# Side chains at a minibinder interface with a DUF3168 protein

The target is a DUF3168 domain-containing protein from Alphaproteobacteria.

Target sequence: MIEPTLALQSAIRSALTASPDVTALVPADHIRSGSTRPEKLPTIIMSNGRTMFLGNASGSQYIARVLLDLHIWALEDGADTAQAIGFAVCTTLKTAPDAADFSFDEFSLPAVRWMRDPDPDLSYTHGVVAIEAVIRWTV

Starting binder sequence: GPLTDEELERELDKVFDEYRDEKIRSFSPDISEDDLNDAVMADLYKKFIEINKKYAGDDEDIFWRWFYIFVGAFLQFFERFLKEFARINGLN

A model of the two together, with the target as the first chain:
């Protein structure tokens, strides 16, 4: 049995790290999960994963809604860089990523919302891409 | 002592709903969505800082965990806020 939040994170990380447009801007080892302080900028942090089980179907199939936020952090002196990262992420995720262990019933169209820097001394630019998916898998 | 993530979410929902009730009519109908987002985010961030100080003190790990929860809660709240703002001002 897969854990749906981790499975979605894995599929998204694989899609982002496989995208040359993304990795030209954000090194693959700067794309990570966790609800921690952004470091080694630019970075993409996946956080706030939440799973809502929607039921099960015949053939041992499970269905869940999974919510996930992608946080883009970049140095403020690179505002063009942050927007380029946001565009590359959204372009990469305009369709559901490949997944070996589950399939997508739904996948949200991504958009970036740019946020106020929580600590002005950090001089960061912060964008968020909210992902919502309905995924299906078998046990 | 610190709140659980669920307790924080409930506190944020309460604070955000109170903010909407108090402030939604104070914004010009002509404000851009981006300017409205920035103003509401700035106001609610100040309230998040008060909550963080009250329940978490200076713990940096809790601050960042709660900050990501705050951002997620804000994004869901702002979608509803914007719909209500449009409704009360006759916009669609």
């Amino acid at each position: 049995m897969i854990e749906p939040t981790l499975a979605l994170q894995s599929a998204i990380r694989s899609a982002l790290t496989a995208s040359p447009d993304v990795t030209a801007l954000v090194p693959a080892d700067h794309i990570r999960s966790g609800s921690t302080r952004p470091e080694k900028l630019p970075t993409i942090i996946m956080s706030n994963g939440r799973t809502m089980f929607l039921g099960n179907a015949s053939g041992s199939q499970y269905i869940a809604r999974v919510l996930l936020d992608l946080h883009i952090w970049a140095l403020e002196d690179g505002a063009d860089t942050a927007q380029a990262i946001g565009f590359a992420v959204c372009t990469t995720l305009k369709t559901a990523p490949d997944a070996a262990d589950f399939s997508f019933d739904e996948f949200s169209l991504p958009a970036v919302r740019w946020m106020r820097d929580p600590d002005p001394d950090l001089s960061y630019t912060h964008g968020v891409v909210a992902i919502e998916a309905v995924i299906r898998w078998t046990v | 002592g610190p709140l659980t993530d669920e307790e924080l979410e409930r506190e944020l929902d309460k604070v955000f709903d109170e903010y909407r009730d108090e402030k939604i009519r104070s914004f010009s109908p002509d404000i851009s969505e981006d300017d409205l987002n920035d103003a509401v985010m700035a106001d609610l961030y100040k309230k998040f800082i008060e909550i963080n100080k009250k329940y978490a003190g200076d713990d940096e790990d809790i601050f960042w965990r709660w900050f990501y929860i705050f951002v997620g809660a804000f994004l869901q709240f702002f979608e509803r806020f914007l719909k209500e703002f449009a409704r009360i001002n006759g916009l669609n």

All structures and changes in binding described here come from computation, not from measurement.

Round 1. The binder mutations p.Glu33Ile in helix 2 and p.Phe67Lys in helix 3 give a predicted binder about as good as the starting design, which remains the running best. Isoleucine gives up the glutamate's salt bridge with target Arg113. Lysine trades the phenylalanine's packing on target Trp73 and His126 for a salt bridge with target Asp117, while binder Tyr68 and Val71 lose some packing. The new charge pair may offset these losses.

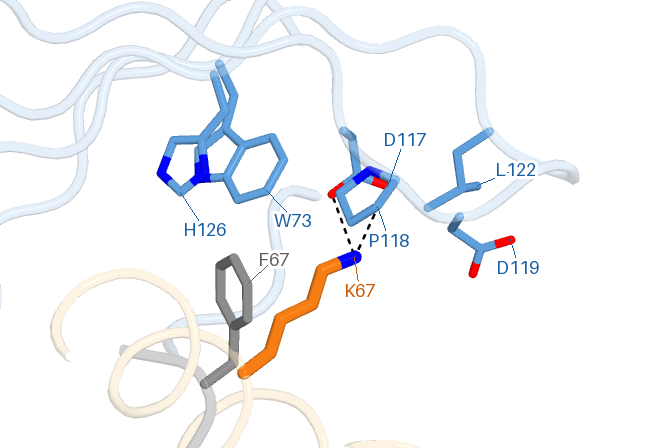
Close-up of p.Phe67Lys near target Trp73, Asp117 and His126, with the old side chain gray, the new one orange and the target's residues blue. The close-ups each come from a single predicted structure, whose polar contacts are dashed; the description keeps to bonds found in a majority of the models.

Round 2. With p.Met41Val in helix 2 and p.Trp64Tyr in helix 3, the design is a poorer predicted binder, and neither mutation is kept. Methionine lies against target Met115, which the shorter valine hardly reaches. Tyrosine meets the same target residues as tryptophan (Thr36, Arg37, Pro38 and Trp73), though with a smaller ring. Either reduction in size could be responsible.

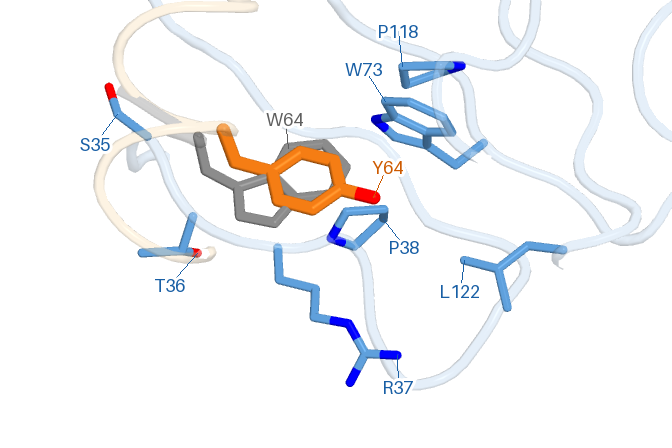
Close-up of p.Trp64Tyr with target Thr36, Arg37, Pro38 and Trp73.

Round 3. On its own, p.Phe67Lys makes neither a better nor a poorer predicted binder, so the running best stands. Packing on target Trp73 and His126 again gives way to a salt bridge with target Asp117. This position thus seems to allow either a ring against the target's aromatic residues or a long cation reaching the nearby acid. Binder Glu33 loses its bridge to target Arg113 even though it is not mutated.

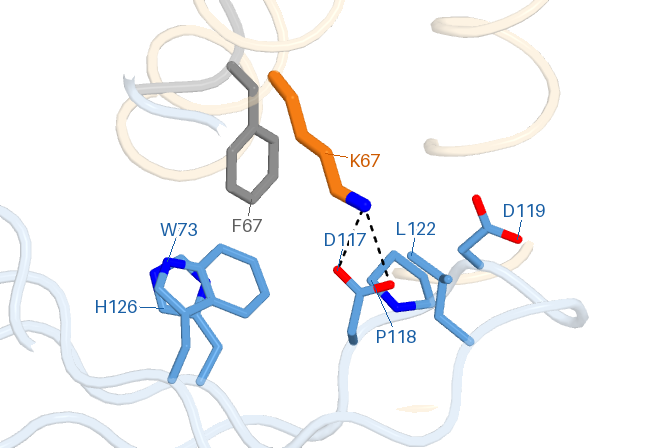
Close-up of p.Phe67Lys among target Trp73, Asp117 and His126.

Round 4. The helix 2 mutation p.Ala42Leu leaves predicted binding about where it was and is not adopted. Alanine has no lasting contact with the target, and leucine only grazes the loop residue Pro118 of the target. The Glu33 bridge from the binder to target Arg113 drops out again. Position 42 appears too peripheral for this extra hydrophobic bulk to pay.

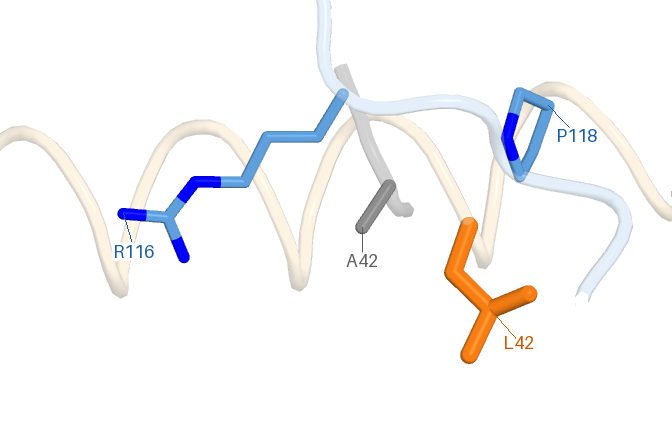
Close-up of p.Ala42Leu beside target Arg116 and Pro118.

Round 5. Combining p.Ala42Ser with p.Trp64Phe yields a poorer predicted binder, and the running best is unchanged. Serine, like alanine, stays clear of the target. Phenylalanine keeps the tryptophan's partners and adds target Leu122, but binder Phe74 leaves target Met115 and binder Glu33 loses its salt bridge. As in round 2, a smaller ring at 64 accompanies a decline, although the second mutation prevents firm blame.

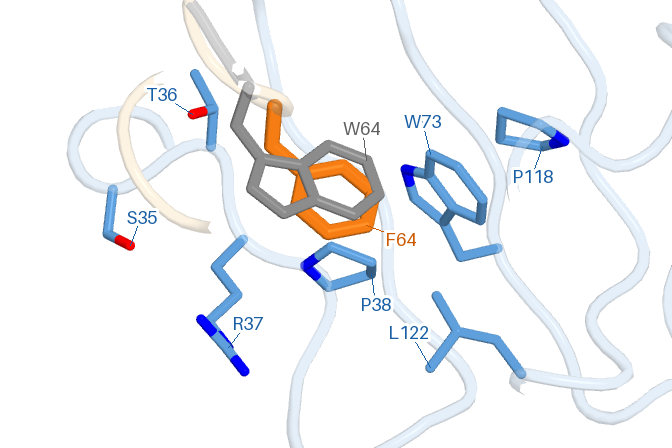
Close-up of p.Trp64Phe with target Thr36, Arg37, Pro38, Trp73 and Leu122.

Round 6. A design carrying p.Asn37Leu in helix 2 and p.Tyr68Met in helix 3 is a poorer predicted binder and is set aside. Leucine rests on target Arg113, which asparagine only brushes. Tyrosine at 68 packs on target Ser35, Thr36, Ser47 and His71, and hydrogen-bonds to target Trp73 and the Thr36 backbone. Methionine finds packing on target Ser35, Ile45, His71 and Trp73 but makes neither hydrogen bond, a plausible source of the decline.

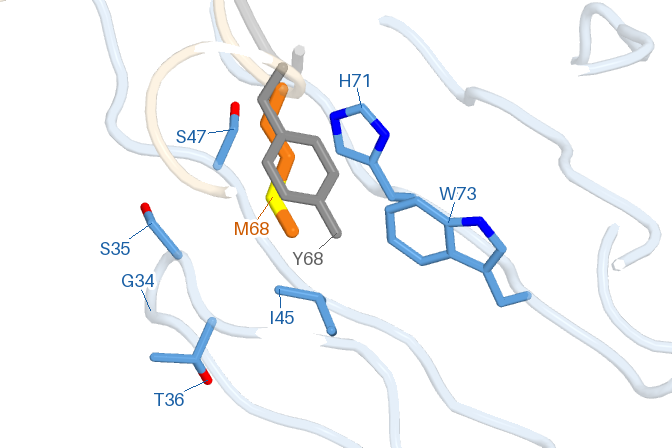
Close-up of p.Tyr68Met among target Ser35, Thr36, Ile45, Ser47, His71 and Trp73.

Round 7. Together, p.Tyr45Arg in helix 2 and p.Tyr68Glu make a much poorer predicted binder, so both are dropped. At 45, packing on target Pro118 is exchanged for a salt bridge with target Asp117. At 68, glutamate hydrogen-bonds to the backbone of target Asn48, but the tyrosine's hydrogen bonds and its contact with target His71 are gone. Putting a charge where a ring was enclosed probably costs a good deal, though the pair does not isolate that effect.

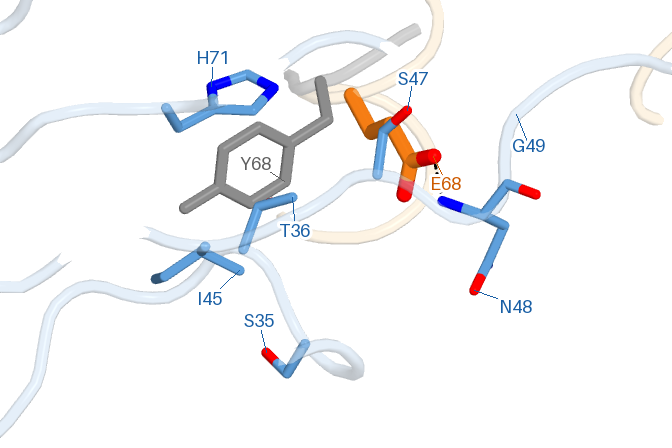
Close-up of p.Tyr68Glu near target Thr36, Ser47, Asn48 and His71.

Round 8. The helix 3 mutations p.Glu60Asp and p.Trp64Glu produce a far poorer predicted binder and are discarded. In the running best, binder Glu60 pairs with target Arg37, and binder Trp64 lies between the target's Thr36 to Pro38 loop and its Trp73. The variant cannot be placed on the target with confidence, so its contacts are unknown. Chemically, aspartate shortens the reach to the arginine, and glutamate replaces a broad nonpolar surface with a charge.

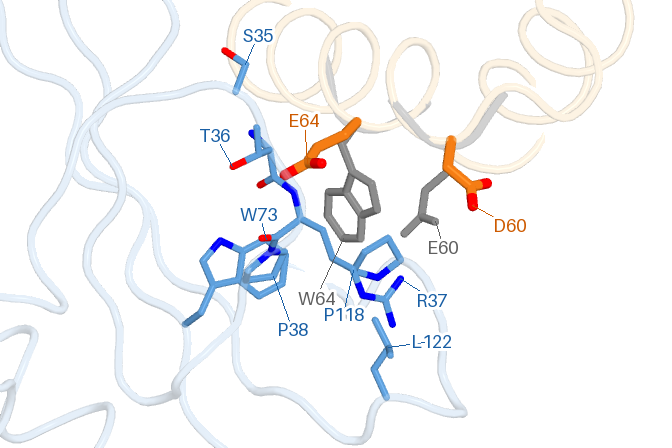
Close-up of p.Trp64Glu and p.Glu60Asp near target Thr36, Arg37, Pro38 and Trp73, with the variant laid onto the earlier design's pose.

Round 9. Pairing p.Ala42Ile with p.Tyr68Gln gives a much poorer predicted binder, which does not replace the running best. Isoleucine makes only glancing contact with target Arg116. Glutamine still touches target Thr36 and His71 but, although polar, reproduces neither of the tyrosine's hydrogen bonds. Since position 42 tolerates leucine, position 68 is the likelier cause.

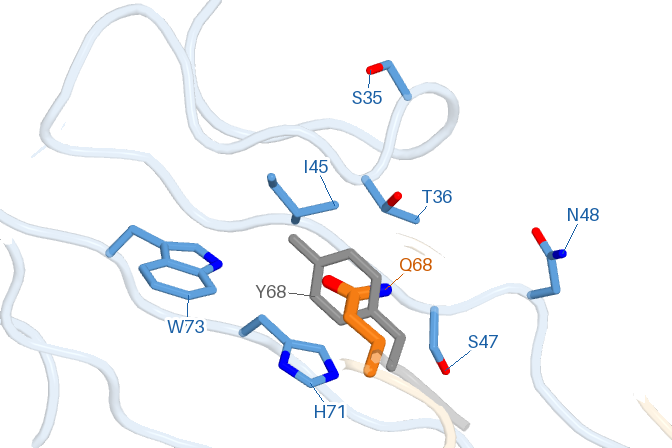
Close-up of p.Tyr68Gln with target Ser35, Thr36, His71 and Trp73.

Round 10. With p.Tyr45Ala and p.Trp64Tyr, the design is a far poorer predicted binder and goes no further. Alanine is too short to keep the contact with target Pro118. Tyrosine at 64 again retains the tryptophan's partners, while binder Leu75 slips off target Val128. The drop exceeds that of round 2, which shares the mutation at 64, hinting that a substantial side chain at 45 is useful.

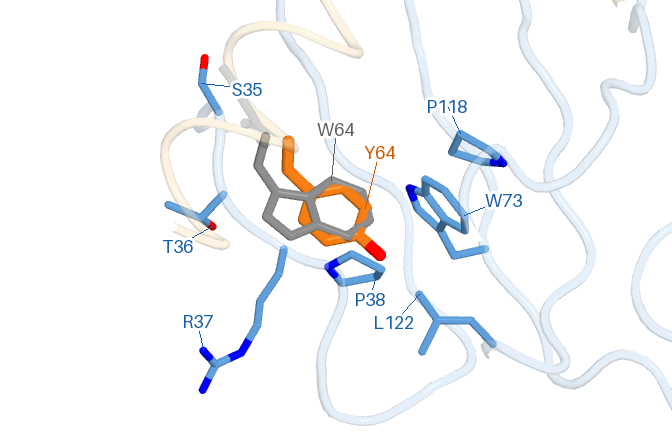
Close-up of p.Trp64Tyr beside target Thr36, Arg37, Pro38 and Trp73.

Round 11. Introducing p.Phe67Ile and p.Gln76Val, both in helix 3, results in a much poorer predicted binder, and the running best holds. Isoleucine scarcely meets target Trp73 and misses His126, without the compensating salt bridge that lysine makes. Valine loses the glutamine's faint contact with target Arg50 and Leu67. Both new residues are beta-branched and less suited to a helix, so either could contribute.

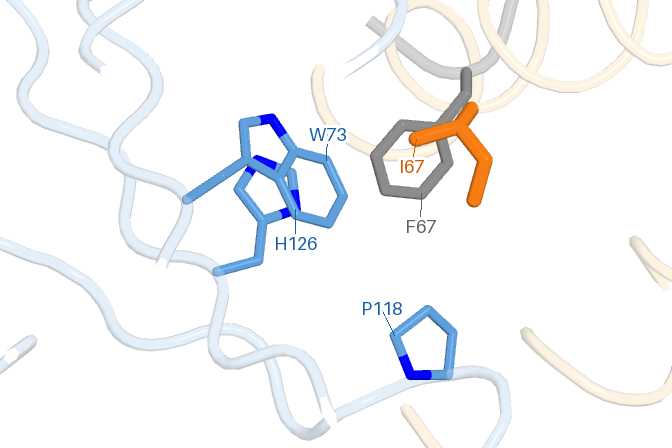
Close-up of p.Phe67Ile near target Trp73 and His126.

Round 12. The single mutation p.Tyr68Val makes a far poorer predicted binder and is not retained. Valine touches target Thr36 and His71, but loses Ser35, Ser47 and both hydrogen bonds. Binder Met41 and Trp64 also shed packing, and new backbone hydrogen bonds to target Thr36 do not make up the difference. This isolates the importance of position 68 and, with the other replacements, suggests that the site wants both a ring and a hydroxyl.

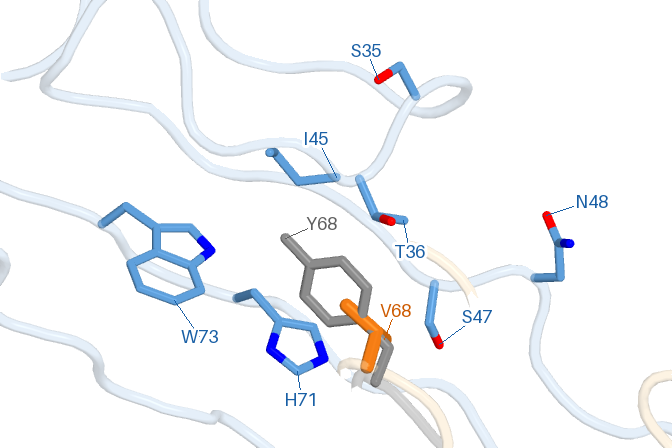
Close-up of p.Tyr68Val among target Ser35, Thr36, Ser47, His71 and Trp73.

Round 13. The combination of p.Tyr45Phe and, in helix 3, p.Leu75Tyr is a much poorer predicted binder, so neither is carried forward. Phenylalanine still sits on target Pro118, and tyrosine keeps the leucine's partners on the target's strands, Arg113, Met115 and Val128. The only contact lost is between binder Phe74 and target Met115. Crowding at 75 is possible, but the contacts do not explain so large a drop.

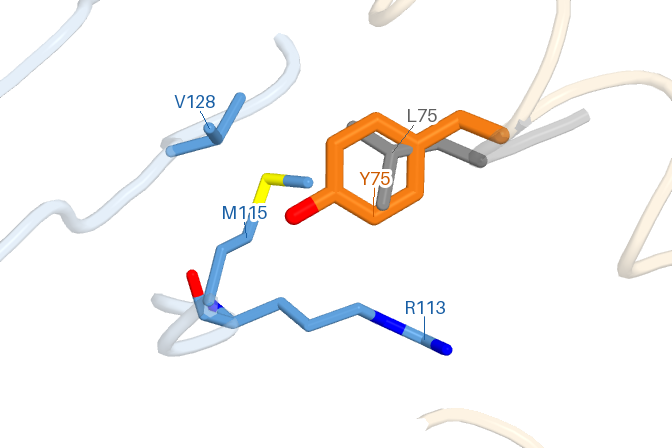
Close-up of p.Leu75Tyr against target Arg113, Met115 and Val128.

Round 14. Taken alone, p.Leu75Ala gives a poorer predicted binder, and leucine stays. Alanine loses target Arg113 and Val128 and hardly reaches Met115, from which binder Met41 also disengages. A methyl group probably leaves this nonpolar patch underfilled. Read with round 13, the result suggests a preference for a medium-sized aliphatic side chain.

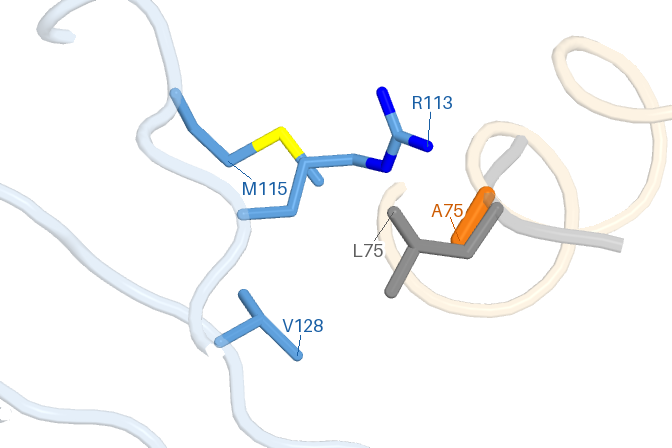
Close-up of p.Leu75Ala with target Arg113, Met115 and Val128.

Round 15. With p.Tyr45Trp and the helix 3 mutation p.Phe74Tyr, predicted binding is essentially unchanged, as is the running best. Tryptophan packs on target Pro118 as tyrosine does, and the new tyrosine at 74 preserves the contact with target Met115. Both sites seem to have room for a somewhat larger aromatic residue, but the added atoms find no new partner.

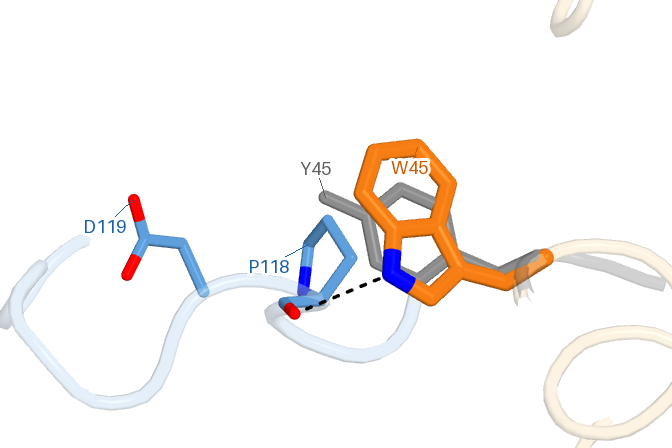
Close-up of p.Tyr45Trp beside target Pro118 and Asp119.

Round 16. The mutation p.Met41Tyr makes a better predicted binder, which becomes the running best. Tyrosine keeps the methionine's contact with target Met115 and extends to Pro118, and binder Asn37 gains a hydrogen bond to target Arg113. Aromatic rings pack well against both methionine and proline, so spanning the target's strand and adjoining loop probably accounts for the gain. The shorter valine of round 2 does the opposite, withdrawing from this surface.

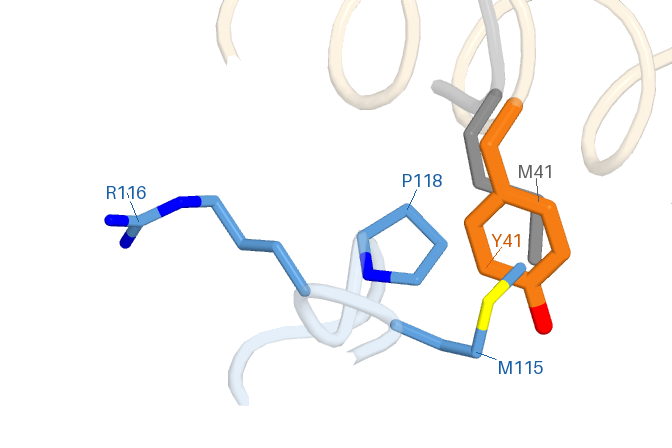
Close-up of p.Met41Tyr with target Met115, Arg116 and Pro118.

Round 17. Adding p.Lys14Glu in helix 1 and p.Asn37Leu gives a better predicted binder, and both join Tyr41 in the running best. Neither residue at 14 makes steady contact with the target. Leucine gives up the asparagine's hydrogen bond to target Arg113 and only skims Arg113 and Trp114, while binder Glu79 recovers a salt bridge with Arg113. These contacts do not clearly explain the gain. Altered charge or helix stability may play a part, but neither mutation can be credited alone.

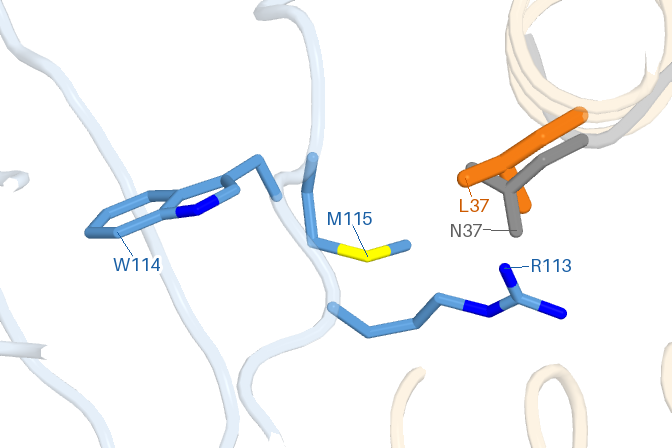
Close-up of p.Asn37Leu near target Arg113, Trp114 and Met115.

Round 18. On this background, p.Phe67Trp is a poorer predicted binder and is left out. Tryptophan adds target His71 to the phenylalanine's partners, Trp73 and His126. However, binder Tyr68 loses both its packing and its hydrogen bond with target Trp73, and binder Val71 leaves target His126. The larger ring seems to gain its contact at the expense of an important neighbour.

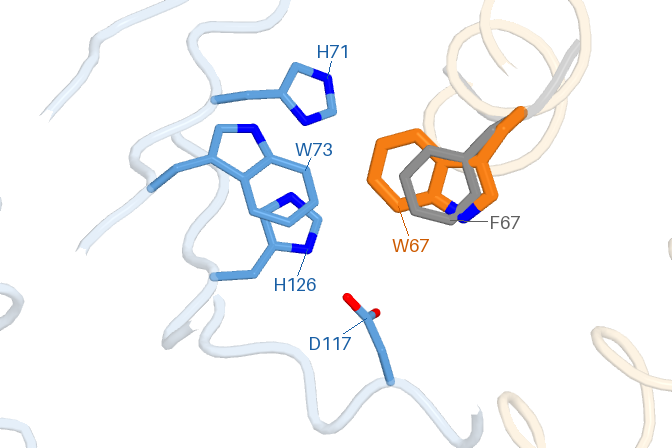
Close-up of p.Phe67Trp among target His71, Trp73 and His126.

Round 19. The mutation p.Tyr45Arg gives a predicted binder on a par with the running best, which is retained. Tyrosine here packs on target Pro118 and hydrogen-bonds to Asp119. Arginine keeps the proline contact and forms a salt bridge with target Asp117, while binder Tyr41 shifts from target Pro118 to Arg116. The exchange looks even, which points to p.Tyr68Glu as the main problem in round 7, although the backgrounds differ.

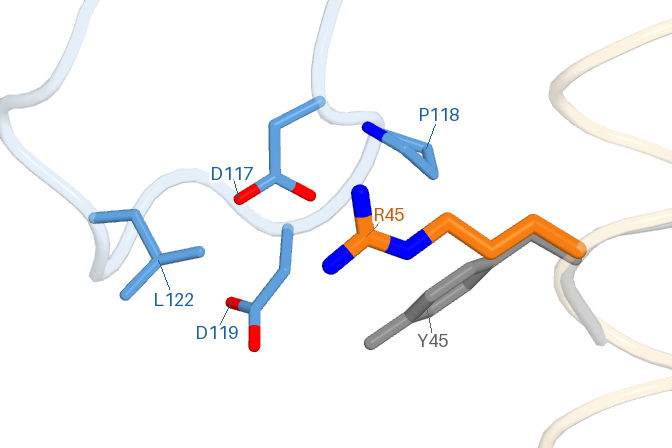
Close-up of p.Tyr45Arg with target Asp117, Pro118 and Asp119.

The best design overall is that of round 17, carrying p.Lys14Glu, p.Asn37Leu and p.Met41Tyr. It is a much better predicted binder than the starting design, and its interface is modelled with confidence.

Final binder sequence: GPLTDEELERELDEVFDEYRDEKIRSFSPDISEDDLLDAVYADLYKKFIEINKKYAGDDEDIFWRWFYIFVGAFLQFFERFLKEFARINGLN

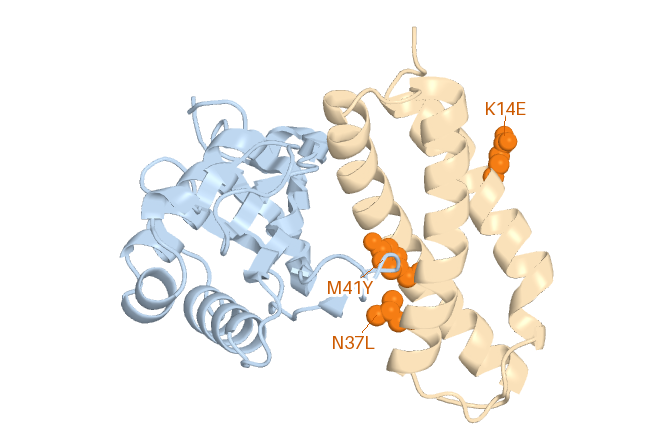
The whole final complex, with the target pale blue, the binder pale orange and the side chains that differ from the start as orange spheres.

For this target, the predictions favor an interface centred on aromatic residues of binder helix 3. The clearest requirement is Tyr68, whose ring and hydroxyl fit between the target's Ser35 and Thr36 loop and the strand residues His71 and Trp73. Tryptophan is the preferred choice at binder position 64, against target Thr36, Arg37, Pro38 and Trp73, although it is never changed alone. Binder position 67 suits phenylalanine against target Trp73 and His126, and also accepts lysine paired with target Asp117.

Around target Met115 and Pro118, the predictions favor leucine at binder position 75, an aromatic residue at 74 and tyrosine at 41, the only mutation shown to help by itself. Binder position 45 accepts a large side chain that reaches the proline, whether tyrosine, tryptophan or arginine. Binder acids complement the target's arginines: Glu60 pairs with Arg37, Asp38 with Arg116, and Glu33 and Glu79 with Arg113, though the Glu33 bridge appears dispensable. Glu14 and Leu37 of the binder are supported only as a pair.

The predictions argue against replacing binder Tyr68, shrinking Leu75 or enlarging Phe67 to tryptophan. Less directly, since the evidence comes from paired mutations, they discourage a smaller or charged residue at 64, isoleucine at 67, tyrosine at 75 and very short side chains at 41 or 45.